Researcher: What surface does this antibody Fv cover?

Modeller: A patch of helices, strands and loops, rich in aromatic and acidic residues, on a GCN5 family acetyltransferase from Xenorhabdus. All structures and binding effects here are computed, not measured.

Researcher: The target sequence is: MLITLTDVNKNNYDAVCDLAVTDDQLDYIAENAYSITQSKFFPSYQTRAICLDGEPVGFFMWVPDDDQRITIWRFMVDKNHQNKGIGRKALSLALDEIRRTDPLKAIGISYDPNNLVAKNLYASFGFVDVGMDEEVEEMLAVIGG

The starting heavy and light chains, each numbered sequentially, are: VH: QVQLQESGPGLVKPSETLSLTCTVSGFSFYSNATHWVRQAPGKGLEWLGVIENEGYTYYNTPFTSRLTISVDTSKNQFSLKLSSVTAADTAVYYCAREHPPGNIHWGQGTLVTVSS VL: EIVLTQSPDFQSVTPKEKVTITCRASQSVIKLLHWYQQKPDQSPKLLIKHASKLLSGIPSRFSGSGSGTDFTLTINSLEAEDAATYYCQQGADLPWTFGQGTKLEIK

The two are predicted to dock like this:
């Protein structure tokens, strides 16, 4: 099985917008569409489809967060493809691409701290939790640049 | 907690430039876009424009000739200038920030009155 | 520009009753539709994002539904503190646009 990162384009964006993480995450279908929409207005927002043998099975976006950090937003793998190592491989590929693009910046990732699978995955790559926005219950974790 | 505070003069004379600052304070690692919205007394909400931390802007069409939005990331400050104001520009002005994506936080708002 | 039309403009309601507010978009916004509550002299407060996701700290009596062009905000058992003006807002396109507002008062 081959995991690749591809651009979101006219041929795959419908499939990306249909991806879901869990049954109670039907709103996240709308969230991929929101991220793709933002990237149309802000050239610095970069979107990628995570593909398994050419089929979109995940999505993420990264943004310049400040002068010293690029942050991965909206990292997700479709519910039907979880627990197959796809997230780990995709994150490795994402870090490699971001480091090639801007090797001097730290890399952040935003996640739901109650998602222990995500928390453990990010920690295994060396991400360290640096703070939580308690109003929206999102944790930021960072790996040095 | 993340806090947004708009500041500037409460009274501006017609034909002059309205100038406002939005200061973002508190814990914020991922603020990347700041929007400006206004609300005339007794009226609804009107979107003015947006700027992201790299300086890209998008302005609402009626304001493109009069509006400038800028950012100073070293101070976490966002500025709005609206030139050639009239009484129609009297409103409460809000800054709003997305944090994280899909979650929008609003400042307290500041009233600007345009009057001789 | 995407026009949002709310209904009703105004409603006077009795506590504990169910309230329904609708928002119709002039073109599809998929699910990129948000609901705000605004009390006098306060900033808008986000209640529901992406049509149906209730924000943390918002009472469970609030719910949202819909997709495409037709959306609904529901308050299942109105409380006195829910007296406010409610706005829908679309995030599918720039400029952001807002509905004209729905004012709820308590009888």
């Amino acid at each position: 099985m081959l995991i690749t990162l591809t651009d979101v384009n006219k041929n795959n964006y419908d499939a990306v917008c249909d991806l879901a993480v869990t049954d109670d995450q039907l709103d996240y279908i709308a969230e991929n569409a929101y991220s793709i929409t933002q990237s149309k207005f802000f050239p610095s927002y970069q979107t990628r489809a995570i593909c398994l043998d050419g089929e979109p099975v995940g999505f993420f976006m990264w943004v310049p967060d400040d002068d010293q950090r690029i942050t991965i937003w909206r990292f997700m793998v479709d519910k039907n493809h979880q627990n197959k190592g796809i997230g780990r491989k995709a994150l490795s590929l994402a870090l490699d691409e971001i480091r090639r693009t801007d090797p001097l910046k730290a890399i952040g990732i935003s996640y739901d701290p109650n998602n222990l699978v995500a928390k453990n995955l990010y920690a295994s790559f060396g991400f360290v939790d640096v703070g939580m926005d308690e109003e929206v219950e999102e944790m930021l974790a960072v790996i040095g640049g | 907690q993340v806090q947004l505070q708009e500041s500037g003069p409460g009274l501006v004379k017609p034909s002059e430039t309205l100038s406002l600052t939005c200061t973002v304070s508190g814990f914020s690692f991922y603020s990347n876009a700041t929007h400006w919205v206004r609300q005339a007394p007794g009226k609804g909400l009107e979107w003015l424009g947006v700027i992201e931390n790299e300086g890209y802007t998008y302005y609402n069409t009626p304001f493109t000739s009069r509006l400038t939005i800028s950012v100073d990331t070293s101070k976490n400050q966002f500025s709005l200038k609206l030139s050639s104001v009239t009484a129609a520009d009297t409103a409460v002005y809000y800054c709003a920030r997305e944090h994280p994506p899909g979650n929008i936080h609003w400042g307290q708002g500041t009233l600007v009155t345009v009057s001789s | 520009e995407i026009v949002l039309t709310q209904s009703p403009d105004f409603q006077s309601v009795t506590p504990k009753e169910k309230v329904t507010i609708t928002c119709r978009a002039s073109q599809s916004v998929i699910k990129l539709l948000h609901w705000y509550q605004q009390k006098p002299d306060q900033s808008p407060k986000l209640l529901i994002k992406h049509a149906s996701k209730l924000l943390s700290g918002i009472p469970s009596r609030f719910s949202g539904s819909g997709s495409g062009t037709d959306f609904t905000l529901t308050i299942n058992s109105l409380e006195a503190e829910d007296a406010a003006t409610y706005y829908c807002q679309q995030g599918a396109d720039l400029p952001w646009t807002f509905g004209q507002g729905t004012k709820l008062e308590i009888k």

What does histidine in place of heavy Glu98, in CDR-H3, do?

Modeller: Predicted affinity is lower. Glutamate hydrogen-bonds to target Tyr34 and Gln38. Losing those bonds may be the cost, but the histidine variant cannot be placed reliably.

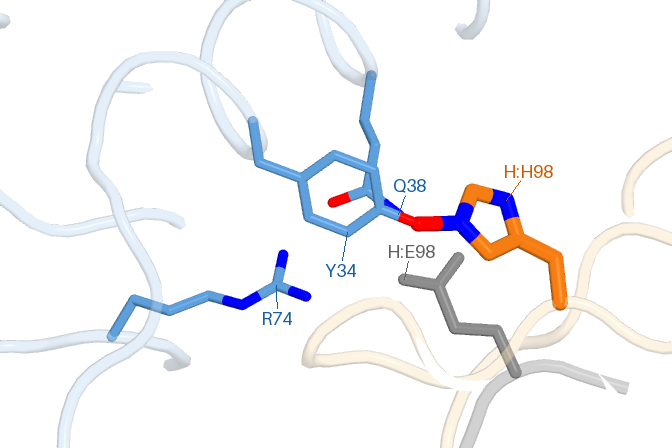
Histidine (orange) in place of heavy Glu98 (gray), with target Tyr34, Gln38 and Arg74 (blue). In every panel, a dashed line is a polar contact in that particular model; the text counts only contacts that most of the models share.

Researcher: And phenylalanine in place of heavy Glu98?

Modeller: It also ranks lower. Its pose is uncertain too, but a phenyl ring cannot supply glutamate's hydrogen bonds.

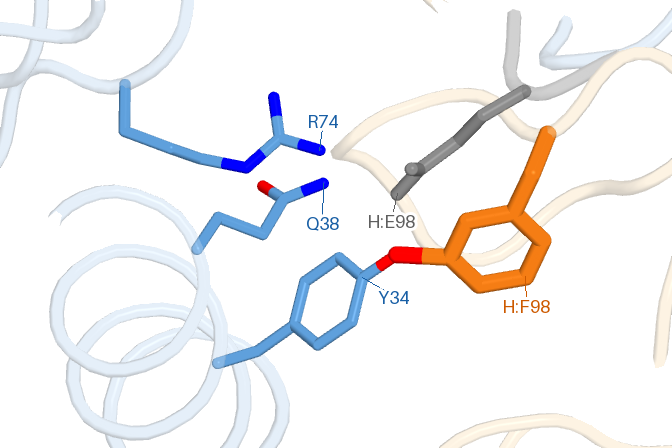
Phenylalanine in place of heavy Glu98, with target Tyr34 and Gln38.

Researcher: What about glutamine in place of heavy Glu54, in CDR-H2?

Modeller: Predicted binding is improved, making this the best design so far. Glutamate touches target Ser44 and Pro64, glutamine only Pro64. The contacts don't explain the gain; shedding a negative charge may suit this acidic target.

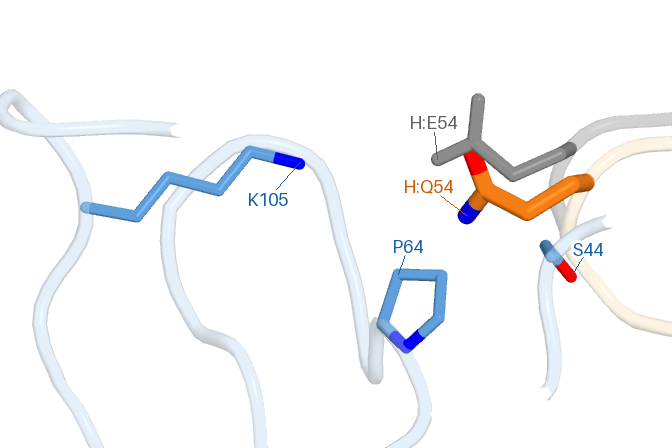
Glutamine in place of heavy Glu54, with target Ser44 and Pro64.

Researcher: Methionine in place of heavy Phe29, in CDR-H1?

Modeller: That mutation is predicted to impair binding. Methionine keeps phenylalanine's contacts with target Asp133 and Leu140, adding Glu138 and a backbone hydrogen bond to Arg69. Perhaps ordering a flexible side chain costs more than these return.

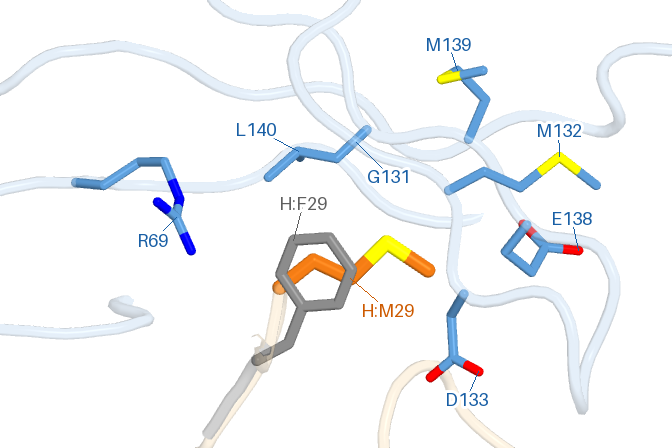
Methionine in place of heavy Phe29, with target Arg69, Asp133 and Leu140.

Researcher: Methionine in place of heavy Tyr56, with phenylalanine in place of light Gly91?

Modeller: Predicted binding is essentially unchanged, so neither is kept. In CDR-H2, methionine retains tyrosine's contact with target Pro43 and adds Phe42. In CDR-L3, glycine only grazes target Thr37, whereas phenylalanine reaches Tyr34. The effects could be small or cancel out.

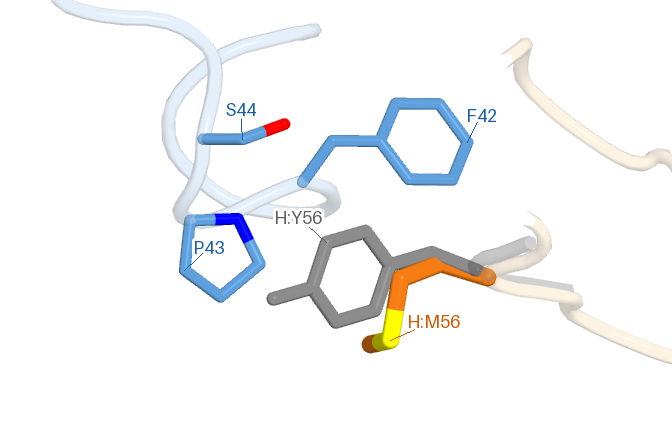
Methionine in place of heavy Tyr56, with target Phe42 and Pro43.

Researcher: Tyrosine in place of heavy Phe29, with valine in place of light Gly91?

Modeller: This variant ranks higher, and both mutations carry forward. Tyrosine still meets target Asp133 and Leu140, adds Arg69 and Val130, and hydrogen-bonds through its backbone to Arg69 and Asp133. Valine rests against target Tyr34, plausibly filling space glycine leaves empty. Neither can be credited alone.

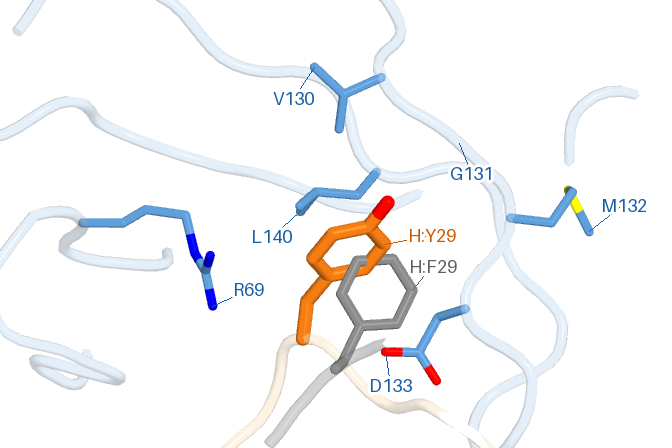
Tyrosine in place of heavy Phe29, with target Arg69, Val130 and Asp133.

Researcher: Aspartate in place of heavy Tyr30, in CDR-H1?

Modeller: Predicted affinity is far lower. Tyrosine nestles among target Thr71, Trp73, Ser110, Asp133 and Val136. Aspartate preserves the hydrogen bond to Ser110 but loses the packing, and is probably repelled by nearby target Asp133 and Glu138.

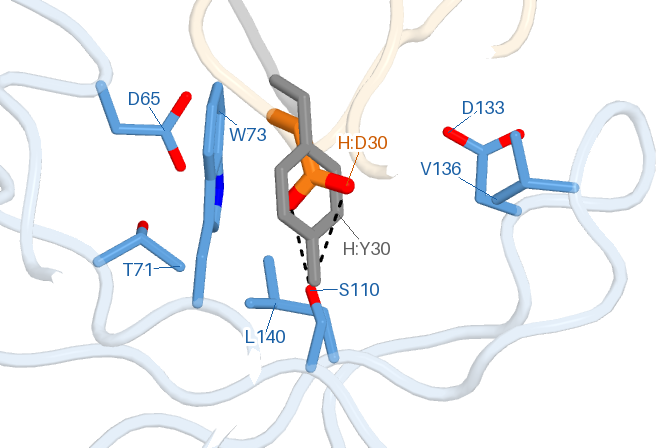
Aspartate in place of heavy Tyr30, with target Trp73, Ser110 and Asp133.

Researcher: Histidine in place of heavy Gly26, with serine in place of heavy Gln54?

Modeller: Predicted binding is greatly reduced. Histidine, like glycine, only skims the target around Glu134. In the best design so far, glutamine hydrogen-bonds to target Ser44 and the Pro64 backbone, while serine makes no lasting contact. It may be too short, though either mutation could be responsible.

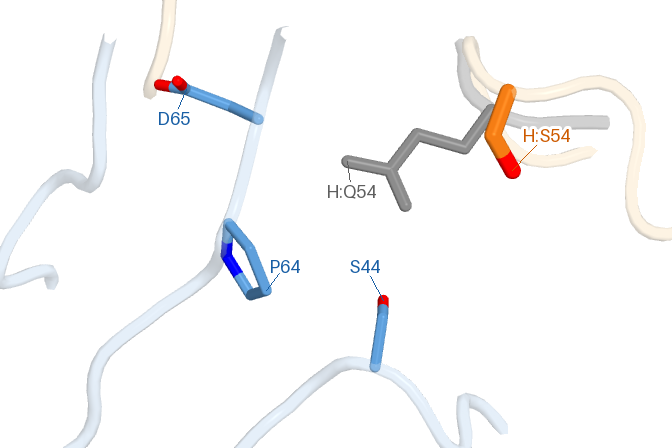
Serine in place of heavy Gln54, with target Ser44 and Pro64.

Researcher: In CDR-L3, threonine in place of light Ala92 and lysine in place of light Leu94?

Modeller: The pair ranks far lower. Threonine, like alanine, hardly meets the target, and lysine, like leucine, lies against target Phe41. These contacts explain little, though a charge may suit that ring poorly.

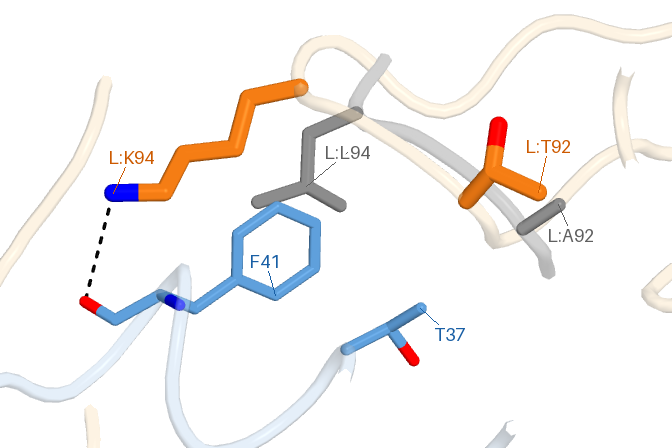
Threonine and lysine in place of light Ala92 and Leu94, with target Thr37 and Phe41.

Researcher: Arginine in place of heavy Tyr29?

Modeller: Predicted affinity is lower. Arginine still touches target Val130 and Leu140 but loses Asp133, and neighbouring heavy Phe27 and Ser28 lose hydrogen bonds. A positive charge near target Arg69 may also be unfavorable.

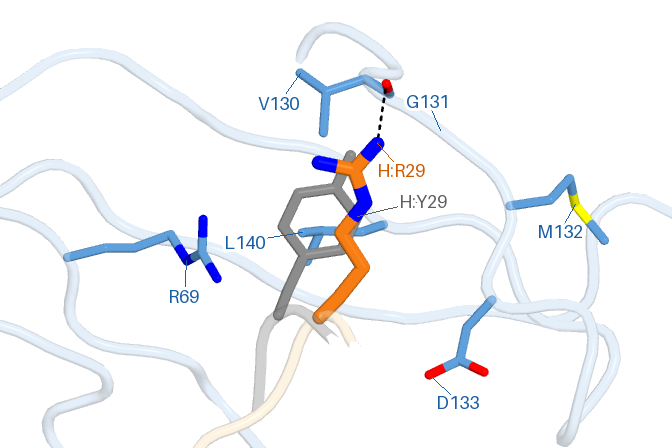
Arginine in place of heavy Tyr29, with target Arg69, Val130 and Asp133.

Researcher: Serine in place of heavy Tyr56, with tyrosine in place of heavy Arg97?

Modeller: Together they are predicted to impair binding. Serine gives up most of the contact with target Pro43, CDR-H3 loses arginine's salt bridge to target Glu135, and the antibody shifts. These possible causes cannot be separated.

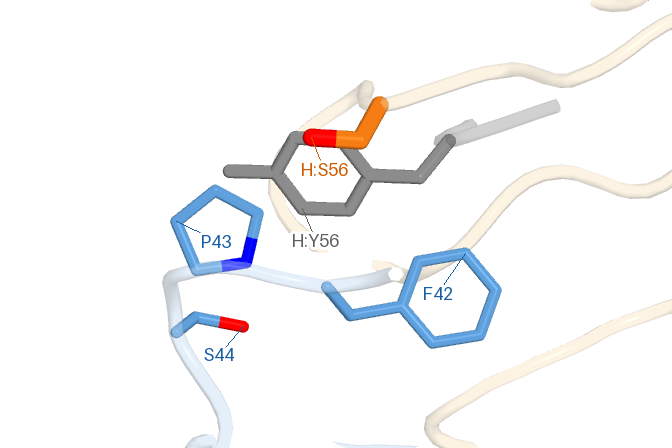
Serine in place of heavy Tyr56, with target Phe42 and Pro43.

Researcher: Isoleucine in place of heavy Ser31, with tyrosine in place of heavy Glu52?

Modeller: Predicted binding is sharply reduced. Isoleucine forfeits serine's hydrogen bonds to target Asp65. Tyrosine keeps glutamate's contact with target Phe42, adding Tyr45 and a hydrogen bond to Gln38, but the pose moves, perhaps to accommodate the bulkier pair.

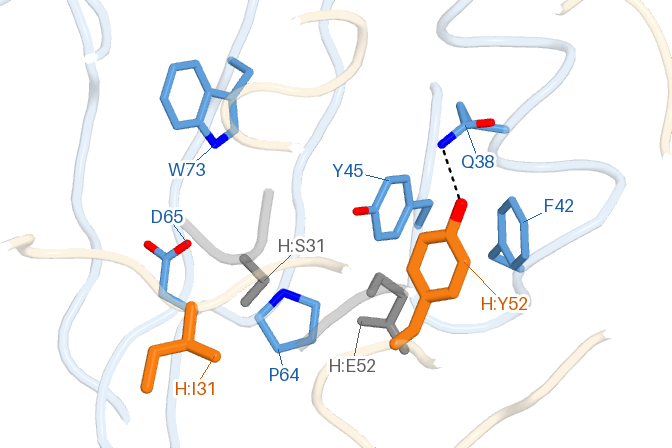
Isoleucine and tyrosine in place of heavy Ser31 and Glu52, with target Gln38, Phe42 and Asp65.

Researcher: Asparagine in place of heavy Tyr29?

Modeller: It ranks about the same, so tyrosine stays. Asparagine retains contact with target Asp133 and Leu140 and trades Arg69 and Val130 for hydrogen bonds to Ser110 and the Glu138 backbone. Polar contacts can apparently compensate for the ring.

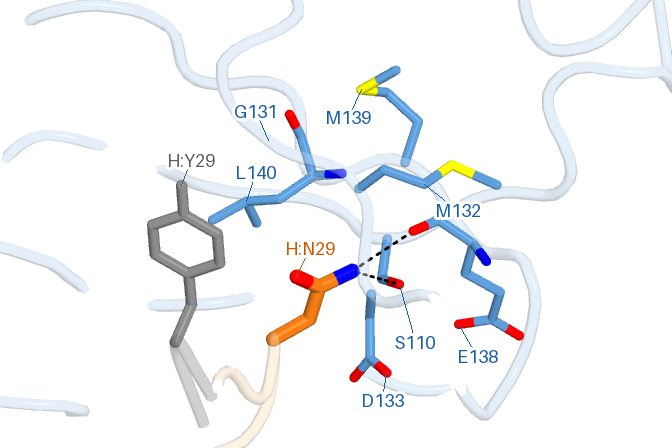
Asparagine in place of heavy Tyr29, with target Ser110, Asp133 and Glu138.

Researcher: Asparagine in place of heavy Ser28, with methionine in place of heavy Arg97?

Modeller: Predicted binding is roughly unchanged, and neither is kept. Serine's hydrogen bond to target Asp133 and arginine's salt bridge disappear, with neither replacement engaging steadily. The antibody repositions, and new hydrogen bonds, including heavy Tyr30 to target Asp66, may offset the losses.

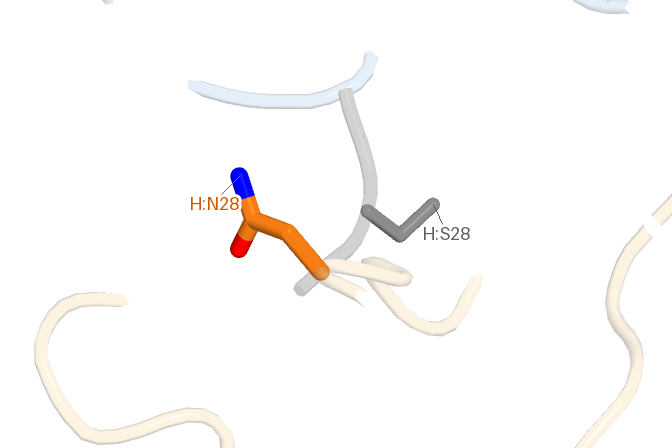
Asparagine in place of heavy Ser28, with the old binder laid onto the new pose.

Researcher: Leucine in place of heavy His99, in CDR-H3?

Modeller: Predicted affinity is higher, and the mutation is kept. Both side chains lean on target Glu135, so the gain may be indirect: heavy Tyr30 now reaches target Leu140, and heavy Ser31 and Asn53 gain hydrogen bonds, although heavy Phe27 loses its bonds to target Glu134.

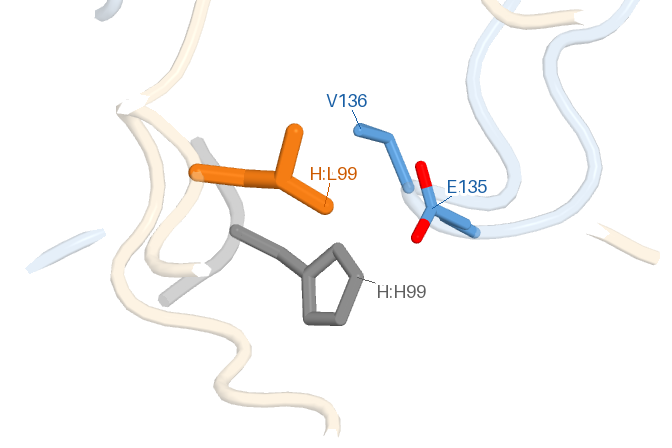
Leucine in place of heavy His99, with target Glu135 and Val136.

Researcher: Which design is best overall?

Modeller: The one carrying heavy Tyr29, Gln54 and Leu99 with light Val91, which ranks far higher than the start: VH: QVQLQESGPGLVKPSETLSLTCTVSGFSYYSNATHWVRQAPGKGLEWLGVIENQGYTYYNTPFTSRLTISVDTSKNQFSLKLSSVTAADTAVYYCARELPPGNIHWGQGTLVTVSS VL: EIVLTQSPDFQSVTPKEKVTITCRASQSVIKLLHWYQQKPDQSPKLLIKHASKLLSGIPSRFSGSGSGTDFTLTINSLEAEDAATYYCQQVADLPWTFGQGTKLEIK

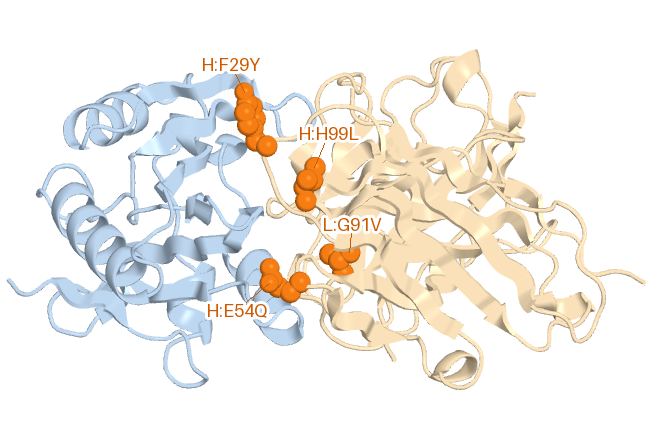
The final complex, target pale blue and binder pale orange, with side chains that differ from the start as orange spheres.

Researcher: What does this target want from a binder?

Modeller: The predictions favor heavy Tyr30's ring against target Trp73, and heavy Glu98's carboxylate bonded to target Tyr34 and Gln38. On the heavy chain they also prefer neutral glutamine at 54, leucine at 99, and tyrosine or asparagine at 29. Less certainly, paired mutations support small, polar heavy Ser31 beside target Asp65, and hydrophobic light Val91 and Leu94 against target Tyr34 and Phe41. They argue against aspartate at heavy 30, histidine or phenylalanine at heavy 98, and long, flexible side chains at heavy 29.